Researcher: The target is a DUF2057 family protein from Ferrimonas: MRALLFALILSAPGLEAATLSLPDGVSLLSINGNAVPRNDQPVALKPGTQVIQLSYTELLTITPEEHELLRSTPVFLSFIAGEGDYRVRLPELNNSKAIRAFINEPTFTLLEGKTPHPARQLTETQLMAQMARFLAKDEG

The starting nanobody, numbered sequentially along its chain, is: QVQLVESGGGLVQAGGSLRLSCAASGSEFPFPVMGWYRQAPGKQRELVAAITISGRTVYADSVKGRFTLSRDNAKNTVYLQMNSLKPEDTAVYYCNVDDDEDYWGQGTQVTVSS

Modelled complex:
């Protein structure tokens, strides 16, 4: 009887899903290699290790009558999700130079609530370089 | 410290199937690239397949269409499903992960009899 009660309670911590919120301009392309719908937020996360793929899109004003659509290459963000609410935060993007620099080398901050949460970030360029290093071990 | 545990090798008849697994431990985050090399007696070690954390794969031409590589980032584990096995696939299969450092498994023997 004691073990039965505690066994039922032990399943509860895994029932509440963590969430992920994204600021305007940030798209979630995949979670753990699986494409996700480009739909409503917040996004449900499973607990444990997560790898999310992000991109950023900005409509840059050149003149009052001319705009340029900019999109960053994908960035992969790895972290360990608990039960909290996660959000991605952008750096300060307050002029065209900063926006273009970010588009070329995006950097995202992950928060749990209001607190920075540990994450590892890899750009598409860095990931491609690591694949090339892996493939070069072939001695033929 | 990173450790790789390989499993799933063995003896199988031509046309059969095997599933190799490699579980990595000792890293805080999933490895950017994981994969398999193989070495047959008297031959150089060669790439079999590699997969990124995003799920992108590369296969050696000799195994395309027969082998499927997948990974589970939550378990930091990579799987090689080997179908339609041929005697030419006989080799020691080595798990490899690459990050800041290069890590190799000890290898698992796959033997395909005719």
């Amino acid at each position: 009887m004691r073990a039965l009660l505690f066994a039922l309670i032990l399943s509860a911590p895994g029932l509440e899903a963590a969430t992920l919120s994204l600021p305007d301009g940030v798209s979630l392309l995949s979670i753990n290699g699986n494409a996700v719908p480009r739909n409503d937020q917040p996004v449900a996360l499973k607990p444990g290790t997560q790898v999310i793929q992000l991109s950023y899109t900005e409509l840059l004003t050149i003149t009052p009558e001319e705009h340029e659509l900019l999109r960053s290459t994908p960035v992969f963000l790895s972290f360990i999700a608990g039960e909290g609410d996660y959000r991605v935060r952008l750096p300060e993007l307050n002029n065209s130079k900063a926006i273009r620099a970010f588009i070329n080398e995006p950097t995202f901050t992950l928060l749990e609530g209001k607190t920075p949460h540990p994450a590892r970030q890899l750009t598409e360029t860095q990931l491609m370089a690591q694949m090339a290093r892996f493939l070069a071990k072939d001695e033929g | 410290q990173v450790q790789l545990v390989e499993s799933g090798g063995g003896l199988v008849q031509a046309g059969g199937s095997l599933r190799l697994s490699c579980a990595a431990s000792g890293s805080e985050f999933p490895f950017p690239v994981m994969g398999w090399y193989r070495q047959a007696p008297g031959k150089q070690r060669e790439l079999v397949a590699a997969i990124t954390i995003s799920g992108r794969t590369v296969y050696a031409d000799s195994v395309k269409g027969r082998f499927t590589l997948s990974r589970d980032n939550a378990k930091n584990t990579v799987y090689l499903q080997m179908n339609s096995l041929k005697p030419e696939d006989t080799a020691v299969y080595y798990c490899n992960v690459d990050d800041d450092e290069d890590y190799w498994g000890q290898g698992t023997q796959v033997t395909v009899s005719s």

Modeller: Every structure and outcome here comes from comparing computed predictions, and none is measured.

Researcher: Binder Pro30, in CDR1, rests against target Thr49. If we introduce Pro30Ala, should we expect an improvement?

Modeller: Yes, an improvement is expected. The Ala30 backbone hydrogen-bonds to target Ser78 and Arg120, and binder Asn73 gains a hydrogen bond to target Asn32. Removing the proline ring frees a backbone NH and probably lets the loop settle against these strands. This becomes the parent, the design later rounds build on.

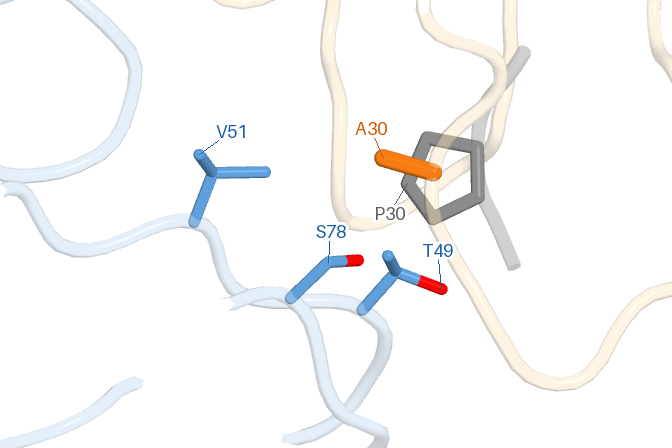
Pro30Ala, with the old side chain gray, the new one orange, and target Thr49, Val51 and Ser78 blue. Dashes in these pictures mark polar contacts in a single prediction; some don't hold up in repeat predictions, and the text doesn't count them.

Researcher: Binder Asp102, in CDR3, forms a salt bridge with target Lys137. Would you expect Asp102Glu to destabilise the complex?

Modeller: No, stability likely stays the same. Glu102 still touches Lys137 but loses the salt bridge, suggesting that this pairing contributes little. The parent keeps Asp102.

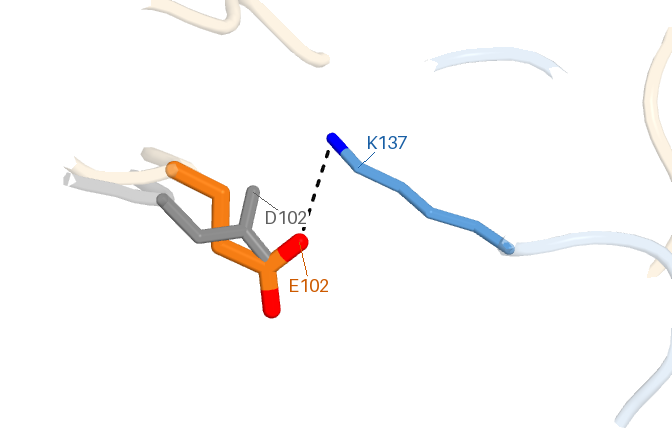
Asp102Glu beside target Lys137.

Researcher: Binder Asn96, in CDR3, contacts target Phe134 and hydrogen-bonds to Lys137. Should Asn96Trp be considered a gain-of-binding variant?

Modeller: No, a large loss of binding is predicted. Trp96 keeps the Phe134 contact but loses Lys137, and binder Tyr37 and Leu47 lose contacts with the same helix. The bulky ring probably disturbs a snug polar fit, so Asn96 stays.

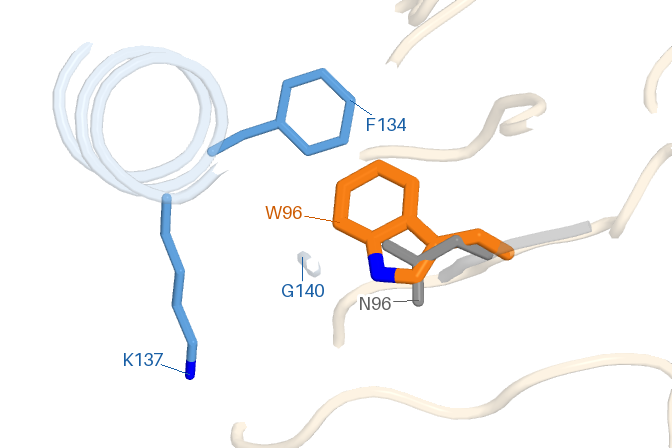
Asn96Trp with target Phe134 and Lys137.

Researcher: Binder Val58, in CDR2, lies against target Met131 and Leu135. Does Val58Met hurt or help binding?

Modeller: Neither, in the prediction. Methionine meets the same residues, so this hydrophobic patch seems to accept either side chain. The parent is unchanged.

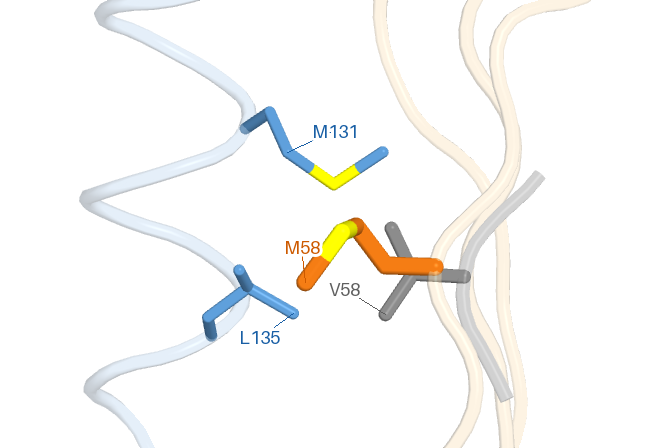
Val58Met with target Met131 and Leu135.

Researcher: In the binder's CDR2, Thr52 touches target Met131, Ile53 touches Val51, Phe76 and Leu127, and Ser54 touches Phe76. Is combining Thr52Arg, Ile53Trp and Ser54Asn enhancing, neutral or detrimental for affinity?

Modeller: It is predicted to be strongly detrimental and is dropped. No reliable bound arrangement emerges. Larger side chains may overcrowd the loop's contact surface, but no single mutation can be blamed.

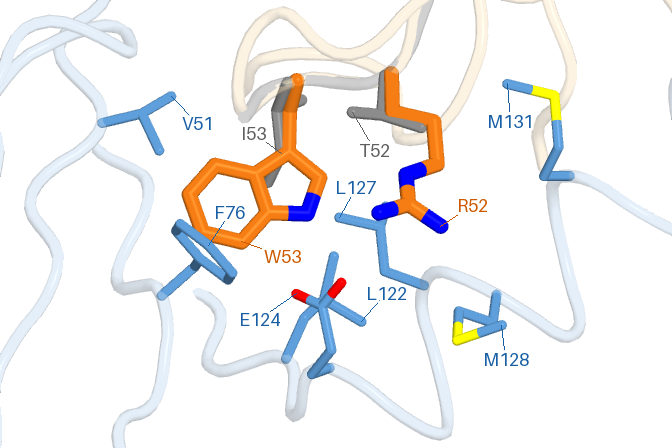
Ile53Trp and Thr52Arg overlaid on the parent's pose, near target Val51, Phe76, Leu127 and Met131.

Researcher: Binder Glu101, in CDR3, has no lasting contact with the target. Should we expect Glu101Gln to improve the binder?

Modeller: No, expect no meaningful change. Gln101 also stays out of the interface, which probably explains why the charge matters little. Glu101 remains.

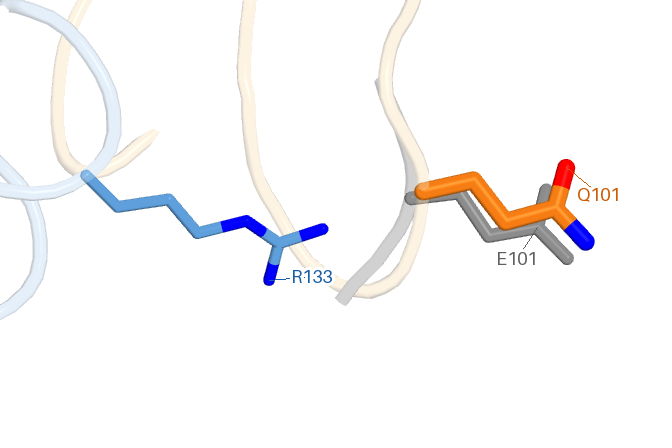
Glu101Gln shown with target Arg133.

Researcher: In the binder's CDR1, Glu28 grazes target Phe79, Ile80 and Pro118, and Met34 grazes Phe134. In CDR3, Asp100 just reaches target Arg133. Would Glu28Trp, Met34Val and Asp100Ser together destabilise the complex?

Modeller: Yes, it is likely destabilised. Trp28 only brushes target Thr49, Val34 still grazes Phe134, and Ser100 makes a backbone hydrogen bond to target Lys137. Other contacts form, but binder Ala30 and Tyr37 lose hydrogen bonds to target Ser78 and Leu135, respectively. Those losses may outweigh the gains, though the mutations' effects cannot be separated. None is kept.

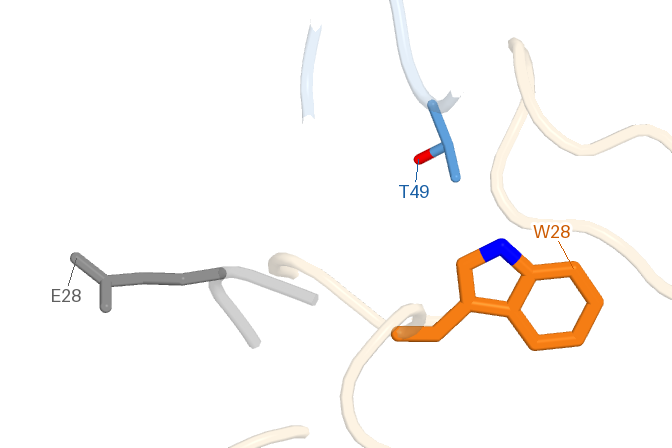
Glu28Trp near target Thr49, with the parent overlaid on the new pose.

Researcher: Binder Phe29, in CDR1, lies against target Ser78, Pro118, Ala119 and Arg120, while binder Glu28 sits at the rim and Thr52 meets target Met131. Do Glu28Trp, Phe29Gln and Thr52Gly together hurt or help?

Modeller: They hurt predicted binding badly, and the binder cannot be placed with confidence. Losing the aromatic ring and the threonine's packing could weaken both loops' hold, but the cause is unresolved. The parent stands.

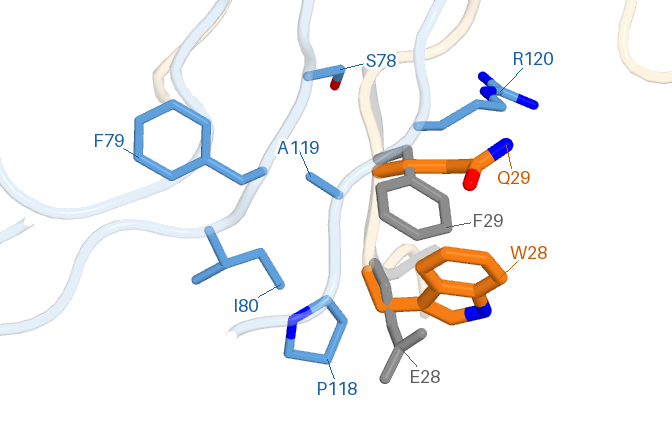
Phe29Gln and Glu28Trp overlaid on the parent's pose, near target Ser78, Ile80, Pro118 and Arg120.

Researcher: Binder Ile53 sits among target Val51, Phe76 and Leu127. How would you classify the effect of Ile53Phe alone on affinity?

Modeller: As strongly detrimental in the prediction, with no dependable pose. Both residues are hydrophobic, so shape is the likely issue: a broad, rigid ring may not fit between the target's strands and helix. Ile53 stays.

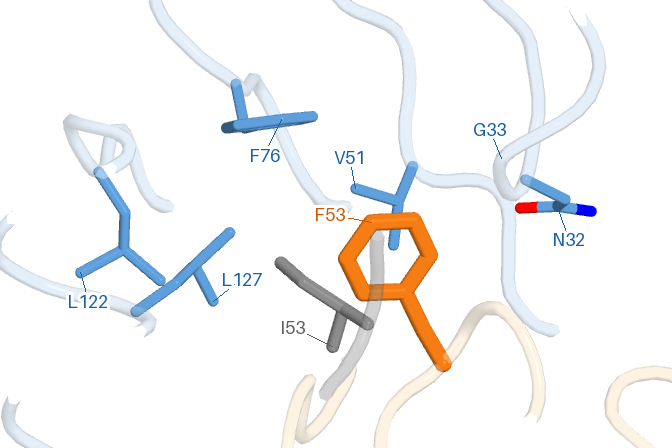
Ile53Phe with target Val51, Phe76, Leu122 and Leu127.

Researcher: Binder Ala30 bonds through its backbone to target Ser78 and Arg120, and Ser54 touches Phe76. Binder Asp99, in CDR3, has a salt bridge to Arg120 and a backbone hydrogen bond to target Arg133. Should Ala30Gly, Ser54Lys and Asp99Ser together improve the binder?

Modeller: No, expect a steep decline, with no convincing complex. A floppier CDR1, a long charged chain beside Phe76 and a missing salt bridge could each contribute. All are discarded.

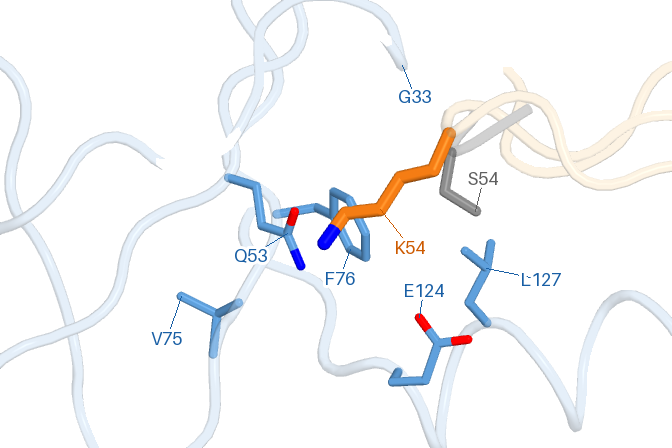
Ser54Lys overlaid on the parent's pose, near target Phe76, Glu124 and Leu127.

Researcher: Binder Gly35, in CDR1, lightly touches target Phe134. Would you expect Gly35Asn to destabilise the complex?

Modeller: Yes, it is likely destabilised severely. The pose is too uncertain to show new contacts, but glycine's lack of a side chain may leave room that Phe134 needs. Gly35 is retained.

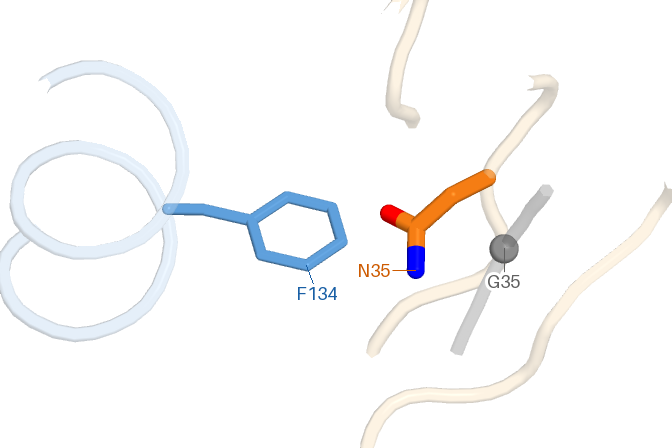
Gly35Asn beside target Phe134.

Researcher: Binder Val33, in CDR1, nestles against target Gln130, Met131 and Phe134. Is Val33Phe a gain-of-binding variant?

Modeller: No, predicted binding falls sharply. Phe33 touches Gln130 and Met131 but loses Phe134. Binder Ala30 also loses its hydrogen bond to target Arg120, and binder Tyr37 loses those to the Leu135 and Lys137 backbone. The ring probably pushes the helix out of register, so Val33 stays.

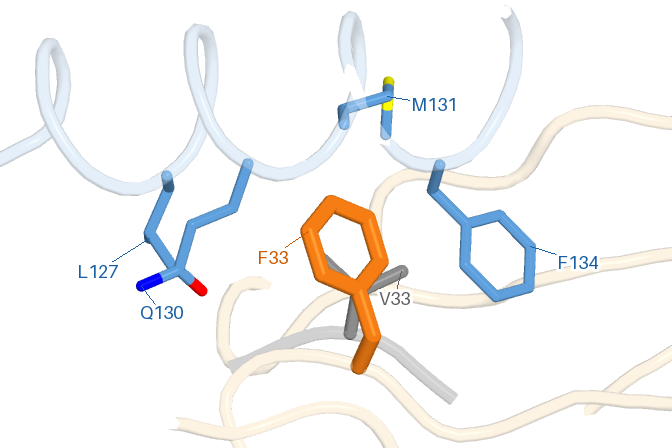
Val33Phe with target Leu127, Gln130, Met131 and Phe134.

Researcher: Binder Pro32, in CDR1, contacts target Arg120, Leu122 and Gln130. In CDR2, Gly55 has no steady partner and Arg56 forms a salt bridge with target Glu124. Do Pro32Ile, Gly55Met and Arg56Lys together hurt or help?

Modeller: They help predicted binding, and all enter the parent. Ile32 keeps proline's partners and adds target Leu127, while Met55 reaches the target loop at Asn32 and Gly33. Lys56 loses the salt bridge and only skims target Met131, and binder Ile53 loses Phe76. Added hydrophobic packing may explain the gain, but this round isolates no single mutation.

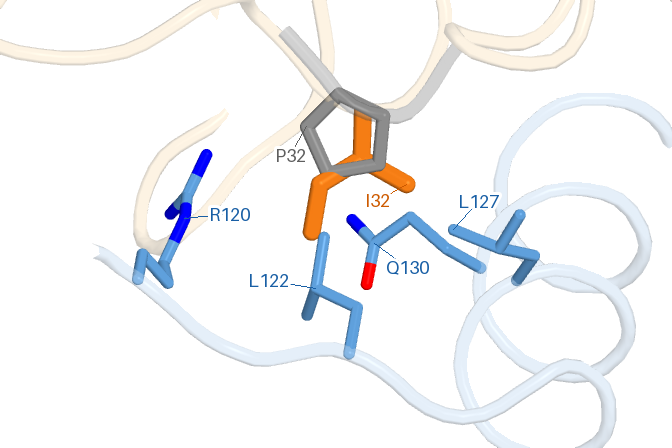
Pro32Ile with target Arg120, Leu122, Leu127 and Gln130.

Researcher: Binder Ile53 now rests on target Val51 and Leu127. Is Ile53Ser enhancing, neutral or detrimental?

Modeller: Strongly detrimental to modelled affinity, so Ile53 remains. Ser53 makes only glancing contact with target Val51, Ser78 and Leu127. Taken with Ile53Phe, this suggests a site that needs hydrophobic filling of a particular size and shape.

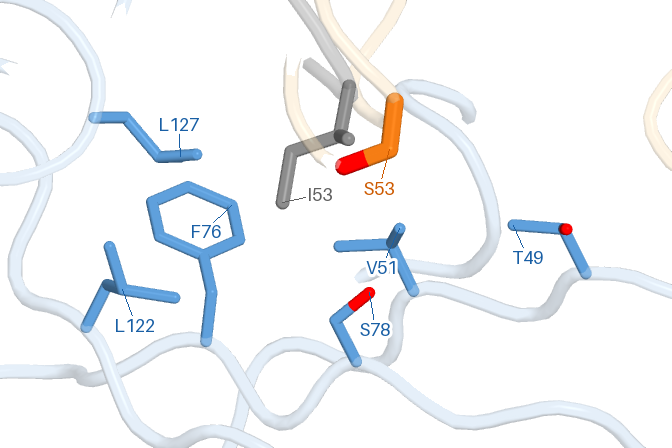
Ile53Ser with target Val51, Ser78 and Leu127.

Researcher: Binder Glu28 now just brushes target Ile80. If we introduce Glu28Asp, should we expect an improvement?

Modeller: No, expect little change. Asp28 grazes target Phe79 and Ile80, and shortening an acidic side chain at the rim probably alters little. The parent keeps Glu28.

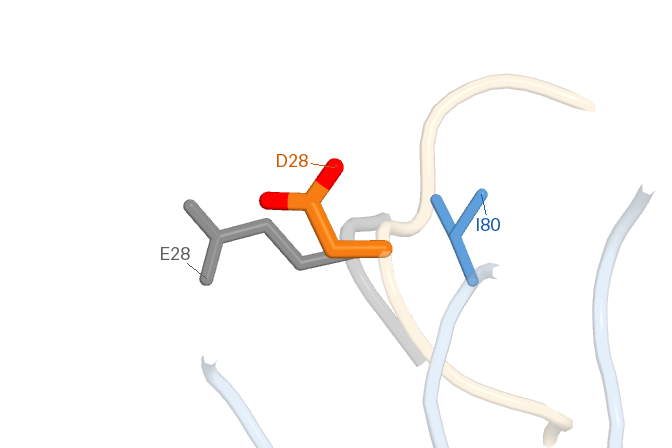
Glu28Asp beside target Ile80.

Researcher: Binder Met55 lies against target Asn32 and Gly33. Would Met55Thr destabilise the complex?

Modeller: No, stability is likely unchanged. Thr55 scarcely reaches those residues, which suggests that methionine's packing is not essential to the earlier gain. Met55 stays.

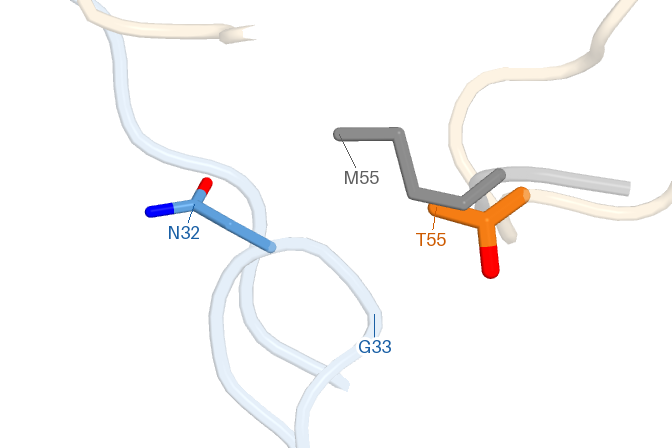
Met55Thr with target Asn32 and Gly33.

Researcher: Binder Asp98, in CDR3, hydrogen-bonds to target Gln130 and forms a salt bridge with Lys137. Should Asp98Tyr be considered a gain-of-binding variant?

Modeller: Yes, it is predicted to gain binding, and it is kept. Tyr98 lies against target Gln130, Arg133 and Phe134, while binder Asp100 takes up hydrogen bonding to Gln130. Covering this face of the helix with a ring appears to outweigh the lost salt bridge.

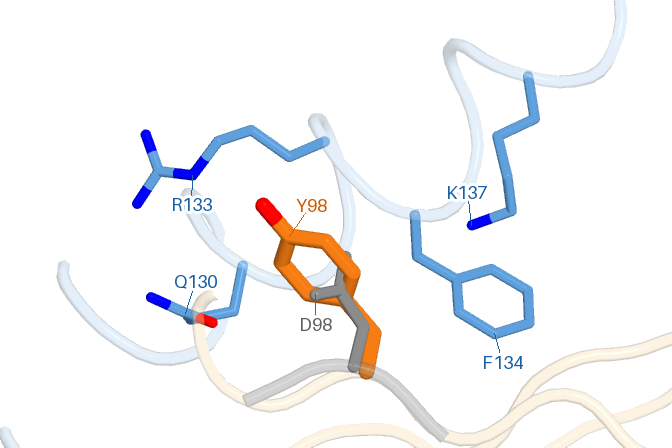
Asp98Tyr with target Gln130, Arg133, Phe134 and Lys137.

Researcher: Which design is best overall?

Modeller: The one carrying Pro30Ala, Pro32Ile, Gly55Met, Arg56Lys and Asp98Tyr. It is predicted to be far better than the start, with a confidently modelled interface in which binder Lys56 does form a salt bridge with target Glu124.

Its sequence is: QVQLVESGGGLVQAGGSLRLSCAASGSEFAFIVMGWYRQAPGKQRELVAAITISMKTVYADSVKGRFTLSRDNAKNTVYLQMNSLKPEDTAVYYCNVYDDEDYWGQGTQVTVSS

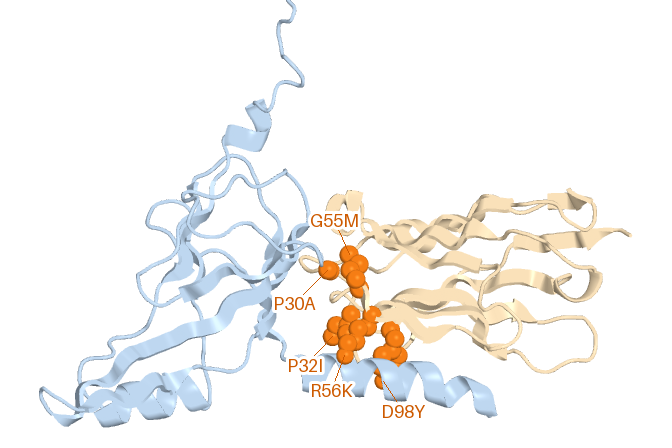
The final complex, with the target pale blue, the binder pale orange and side chains that differ from the start as orange spheres.

Researcher: What does this target want from a binder?

Modeller: The predictions favor a close fit along the target helix from Leu127 to Lys137. On the binder, that means compact Val33, no side chain at Gly35 and aromatic Tyr98 around target Phe134, with polar Asn96 bonding to Lys137 and framework Tyr37 bonding to the helix backbone.

Toward the target's strands, they favor an available backbone at binder position 30 and a medium, branched hydrophobic residue at 53. Binder Phe29, Ile32 and Asp99 supply aromatic, aliphatic and acidic partners for target Arg120, though the evidence for each comes from combined mutations.

Binder positions 28, 55, 58, 101 and 102 tolerate the single substitutions tried, without benefit. The changes to avoid, by these predictions, are proline at 30, aromatic bulk at 33, 53 or 96, asparagine at 35, and a small polar residue at 53.